Interviewer: The target is the phenylacetic acid degradation protein PaaI from Schleiferiaceae: MRPEPLAIVQHMMRQDAFSQWLGISVDEVRPGYCRLTMIVRREMTNGFGIAHGGIAYSFADSALAFAANAAGYVAKTVHLSCEYIRPANANDLLQAEAVEKERTHRFSYMEIIITRNTEKVAVLHGMAYLSDKVWSIPPTSSEAQ

The starting minibinder is: SGMTEAELEAERERAVREIERLLDRLANSEEGSEEYDAILAELQSVIRYYVQVRADLEAIAAQ

Computed backbone of the complex, before any changes:
Amino acid sequence: MRPEPLAIVQHMMRQDAFSQWLGISVDEVRPGYCRLTMIVRREMTNGFGIAHGGIAYSFADSALAFAANAAGYVAKTVHLSCEYIRPANANDLLQAEAVEKERTHRFSYMEIIITRNTEKVAVLHGMAYLSDKVWSIPPTSSEAQ
Amino acid sequence: SGMTEAELEAERERAVREIERLLDRLANSEEGSEEYDAILAELQSVIRYYVQVRADLEAIAAQ
């Protein structure tokens, strides 16, 4: 039995200081699907109060990684491209929704849409390589003997 | 593009097969070798093409 999708993503989050720094909340995760939220903080903005484009890109990268790995095989991002549509501002609540459009034995292809109040902020297309390694969630360091 | 939906679907299928072959070859090549670098460059090129074909198909579907 492979681990539950949420268990995999929670484990990944515990090991991912960068996703933690973004302040990501995981709203829903299933094989090939992930919905996340985050709040744009002032420290993420440029001198005009607009979030750096890398914020939305990095947010989408986490969504892709979580959705791809949630199916139970260890996955690694090999492609992520971004079209920026609208700026994000400090205090905006952003949603990322990653949806798998095609899966084969070796890769998953996904669309990731970043929104604010249902308006698109960015649209991304990503591909993750699917390895043959099955997720196994190790015990925490306090549980290891 | 100037391709029909049926032509785009055929190109998508062709690209999928090529990406899978290249991923398998990459896994069987030595990282840092000339062969590895050549496979990786070809893989990156086919992935870009695949992504464009998918975008064109989605644009047709949205009409």

Designer: Every structure and outcome here comes from a prediction model, and none from binding measurements.

Interviewer: With that design as the baseline, what does R54Q do? The binder's Arg54 forms a salt bridge with target Glu102 and rests against Tyr109.

Designer: The mutant comes out far behind in the prediction, with no reliable placement on the target. Glutamine is shorter and neutral, so it probably cannot maintain those contacts.

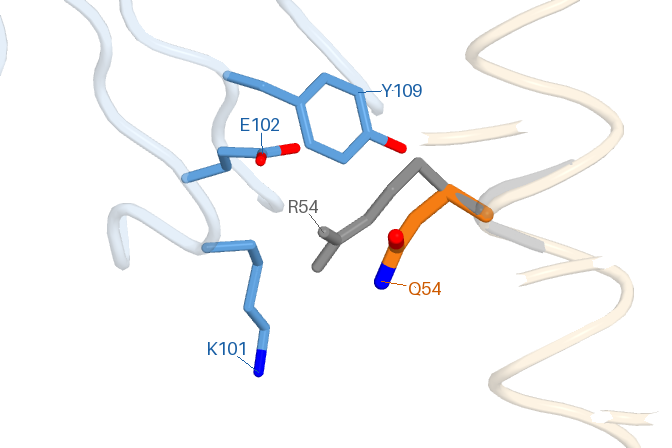
R54Q overlaid on the baseline's pose, with the old side chain gray, the new one orange, and target Lys101, Glu102 and Tyr109 blue. Throughout, dashed lines are the polar contacts of just the one model drawn; the description keeps to bonds found in a majority of the models.

Interviewer: And V51Y? Val51, on the binder's second helix, only grazes target His79, Tyr109 and His125.

Designer: It is predicted to bind more tightly and becomes the baseline. Tyrosine lies against all three and Gly126, hydrogen bonding to target His79 and the backbone of His125 and Met127. Fuller contact with these strands probably helps.

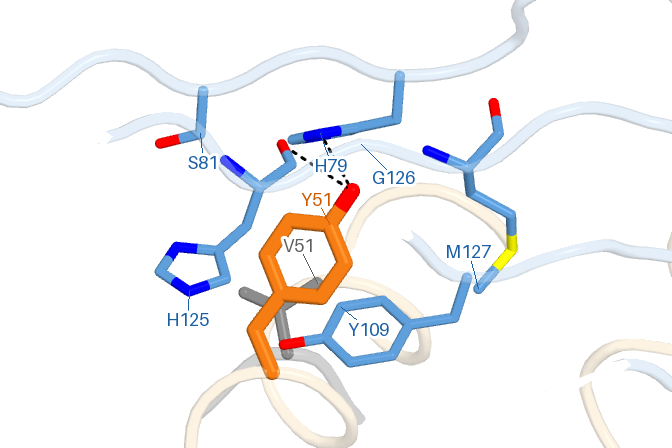
V51Y beside target His79, Tyr109, His125 and Met127.

Interviewer: What about A27E, on the first helix, where alanine just brushes target Tyr129?

Designer: The score is about level, so the change is dropped. Glutamate hardly engages Tyr109's strand-mate Tyr129 any more than alanine does.

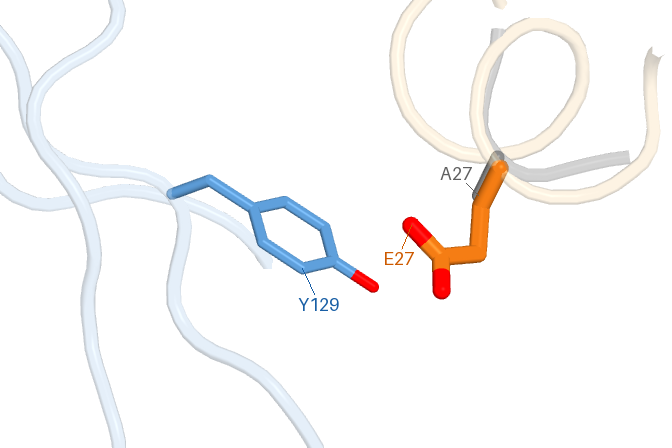
A27E near target Tyr129.

Interviewer: Take R12F, I19T and D24F together. Arg12 pairs with target Glu102, Ile19 sits against target Phe107 and Met127, and Asp24 skims target Arg106.

Designer: This mutant underperforms badly in silico and has no convincing bound arrangement. Losing a charge pair and making a hydrophobic contact more polar could both hurt, but their effects cannot be separated.

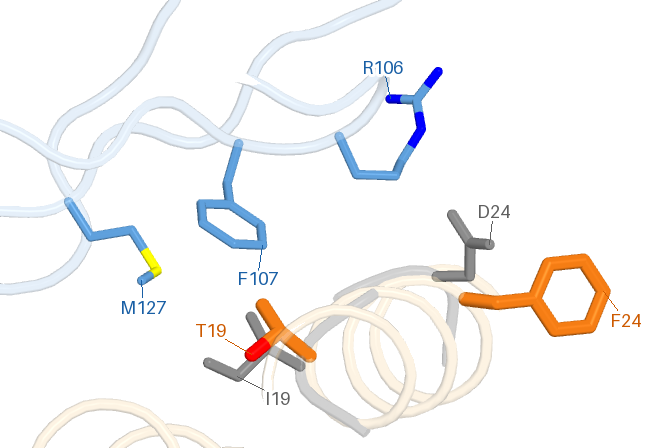
I19T and D24F overlaid on the baseline's pose, with target Arg106, Phe107 and Met127.

Interviewer: How about E20N, L23G and D37F? Glu20 hydrogen bonds to target Thr104, Leu23 nestles against target Arg106, Phe107 and Tyr129, and Asp37 has no steady partner.

Designer: It is far inferior by the score. Asn20 keeps the hydrogen bond and Phe37 stays out of contact, but Gly23 scarcely reaches leucine's partners. Glycine removes packing and tends to loosen helices, making it the likeliest cause, though it is not isolated.

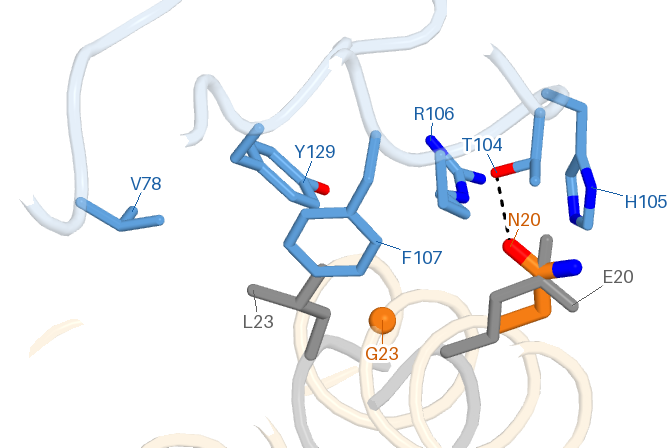
E20N and L23G with target Thr104, Arg106, Phe107 and Tyr129.

Interviewer: What if L23Y alone replaces that leucine beside target Arg106, Phe107 and Tyr129?

Designer: That is predicted to destabilize the complex severely, leaving the binder's position uncertain. The site may not accommodate a large ring tipped with a hydroxyl.

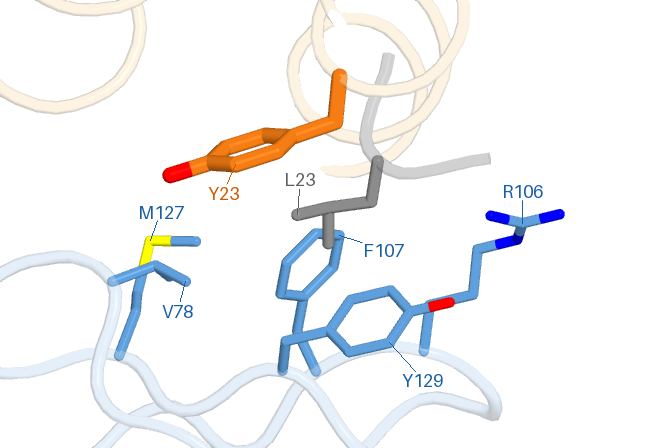
L23Y among target Val78, Arg106, Phe107 and Tyr129.

Interviewer: And R54Q with Tyr51 in place? Arg54 now bonds to the backbone of target Lys101, besides contacting Glu102 and Tyr109.

Designer: Again it comes out far behind in the prediction, without a dependable docking. Tyr51 apparently cannot compensate.

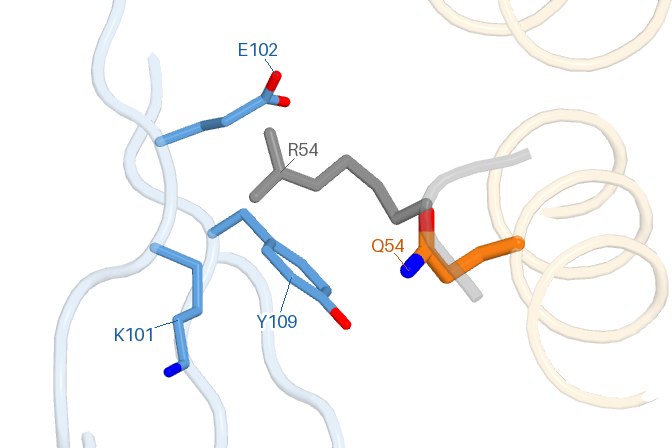
R54Q beside target Lys101, Glu102 and Tyr109.

Interviewer: What of L23A, D24R and I47V? Leu23 and Asp24 lie by target Arg106, while Ile47, on the second helix, covers target His79 and Met127.

Designer: The mutant is predicted to bind far more weakly, and no trustworthy complex emerges. Two hydrophobic side chains shrink and a positive charge arrives near the target's arginine; any of these could contribute.

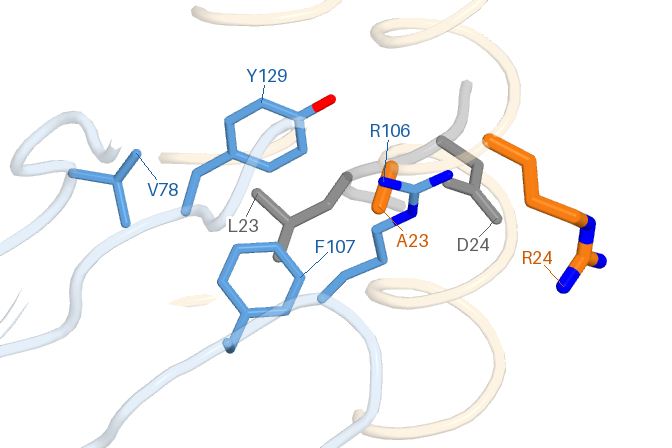
L23A and D24R with target Val78, Arg106, Phe107 and Tyr129.

Interviewer: How does Y51I fare, given tyrosine's packing and hydrogen bonds around target His79 and His125?

Designer: It roughly ties in silico, and the baseline keeps tyrosine. Isoleucine contacts target His79, Tyr109 and His125 without those hydrogen bonds, suggesting that packing matters more here.

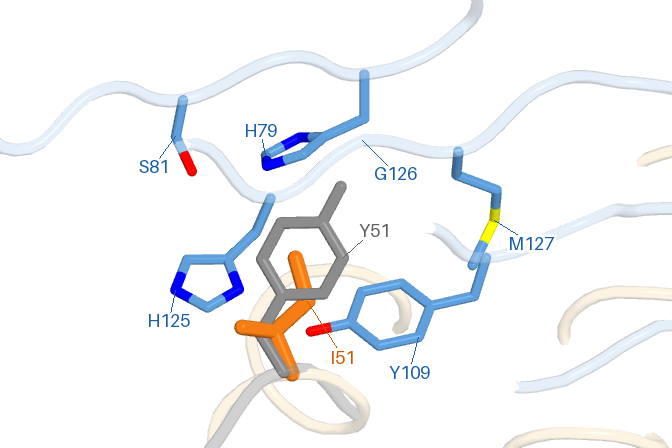
Y51I against target His79, Tyr109 and His125.

Interviewer: Consider E20D, L23F and D24L. All three original residues face target Arg106, with Glu20 also bonding to target Thr104.

Designer: The combination is inferior by the score. Asp20 retains that bond, Phe23 extends to target Val78 and Met127, and Leu24 makes little contact. However, binder Tyr50 loses its packing against target Phe107. The bulkier Phe23 may disturb the fit, but that is only an inference from a combined mutant.

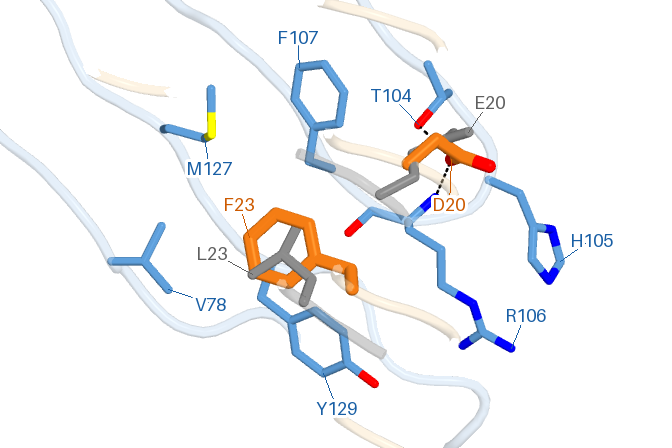
L23F and E20D with target Val78, Thr104, Arg106, Phe107 and Met127.

Interviewer: And Y51L, replacing the ring that spans target His79, Tyr109 and His125?

Designer: It underperforms in silico. Leucine touches His79 and Tyr109 but, unlike isoleucine, misses His125. Shape seems to count as well as hydrophobicity.

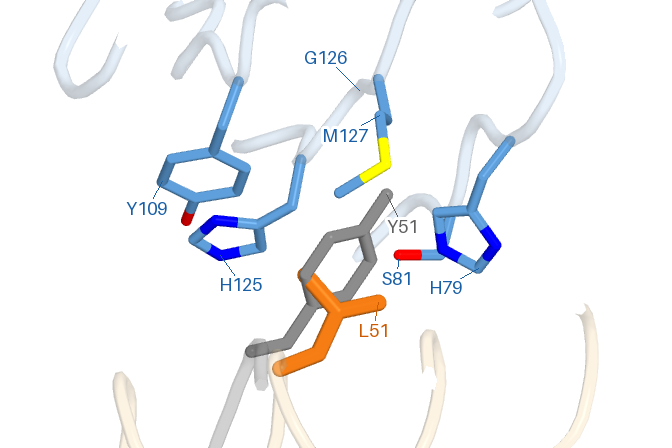
Y51L near target His79, Tyr109 and His125.

Interviewer: What happens with R12E, L23Y and Y50A? Arg12 and Tyr50 both bond to target Glu102. Tyr50 also lies across target Phe107, Tyr109 and Met127, sharing Phe107 with binder Leu23.

Designer: Much weaker binding is predicted, with no settled placement. L23Y is already very costly alone, so the effects of putting a negative charge near Glu102 and removing the Tyr50 ring remain unresolved.

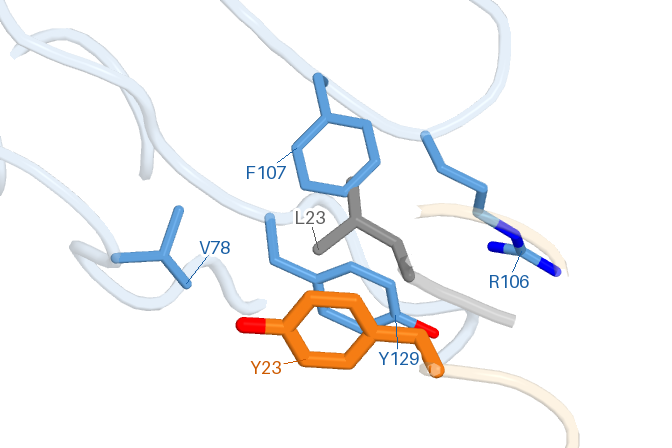
L23Y beside target Val78, Arg106, Phe107 and Tyr129.

Interviewer: How about E20N, A27E and Y51V? Glu20 bonds to target Thr104, Ala27 grazes target Tyr129, and Tyr51 covers the patch around target His79.

Designer: This mutant comes out ahead in the prediction, and all three changes enter the baseline. Asn20 keeps the Thr104 bond and meets target His105, which also bonds to binder Asp24. Glu27 now contacts target Arg106 and Ser131 and hydrogen bonds to Tyr129 and the Asp132 backbone, despite that residue's like charge. Val51 retains only His79. The added loop contacts may outweigh that loss, but A27E alone makes little difference, so no single change earns the credit.

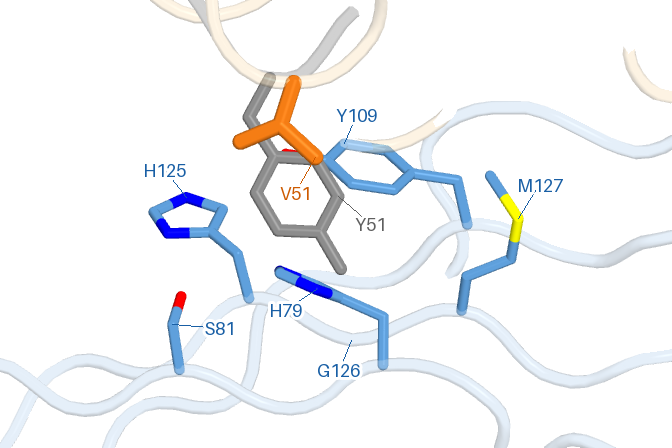
Y51V with target His79, Tyr109 and His125.

Interviewer: What does S45P do? Ser45, in the second helix, has no lasting contact with the target.

Designer: It outperforms the baseline in silico and is carried forward. Proline has no steady partner either, but salt bridges appear from binder Glu27 to target Arg106 and from binder Glu31 to target Lys76. Proline can bend a helix and might shift the binder, though its own contacts do not explain the result.

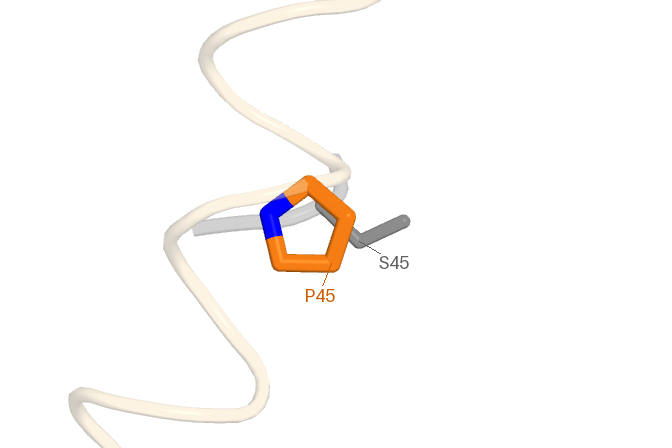
S45P, with no target residue close enough to be drawn.

Interviewer: And D24Y, E27K and I47Q? Asp24 and Glu27 both form salt bridges with target Arg106, while Ile47 rests on target Val78, His79 and Met127.

Designer: They are predicted to destabilize the complex greatly, and the bound geometry becomes unreliable. Both acidic partners of Arg106 disappear and a polar group replaces a hydrophobic contact, either of which could be responsible.

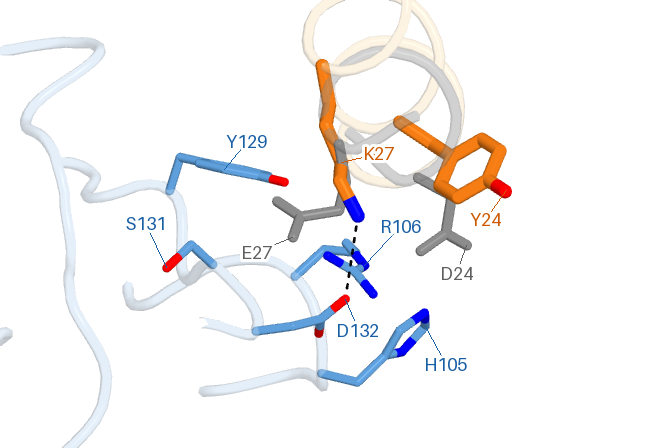
E27K and D24Y near target His105, Arg106, Tyr129 and Asp132.

Interviewer: What about R54W, where arginine pairs with target Glu102 and leans on Tyr109?

Designer: The prediction is essentially unchanged, so arginine stays. Tryptophan lies against target Lys101, Glu102 and Tyr109 and hydrogen bonds to Glu102, while binder Glu58 gains a salt bridge to Lys101. Set beside glutamine, this suggests that a large hydrogen bond donor can serve without a charge.

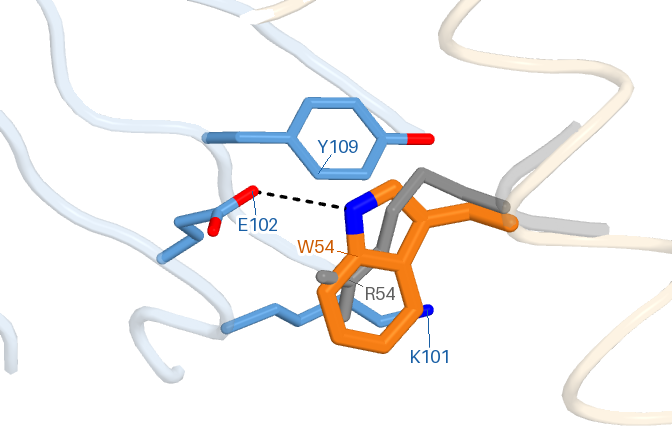
R54W against target Lys101, Glu102 and Tyr109.

Interviewer: Which design ranks highest overall?

Designer: The one carrying E20N, A27E and S45P, with position 51 back at valine. It is far superior to the start by the score: SGMTEAELEAERERAVREINRLLDRLENSEEGSEEYDAILAELQPVIRYYVQVRADLEAIAAQ

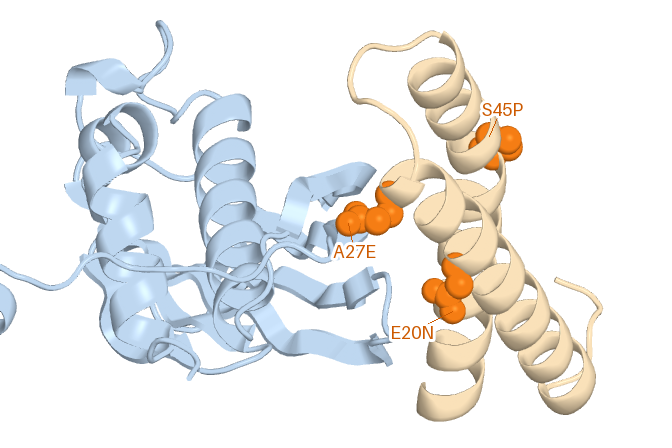
The final complex, with the target pale blue, the binder pale orange, and side chains that differ from the start as orange spheres.

Interviewer: What does this target want from a binder?

Designer: The predictions favor a hydrophobic center, with binder Val16, Ile19, Leu23, Ile47 and Tyr50 covering the strands around target Phe107, Met127 and Tyr129. Of those positions, only 23 is changed alone, and leucine is strongly preferred there to tyrosine.

Around that center they favor polar partners: binder Arg12, Tyr50 and either arginine or tryptophan at 54 for target Glu102, and binder Asn20 with acidic Asp24 and Glu27 for the target loop from Thr104 to Arg106. At 51, tyrosine and isoleucine do best in single comparisons, although the top design has valine. Proline at 45 helps in this setting, apparently indirectly.

They disfavor glutamine at 54, leucine at 51, and combinations that shrink or enlarge Leu23, make the center more polar, or remove the charged partners of target Glu102 and Arg106.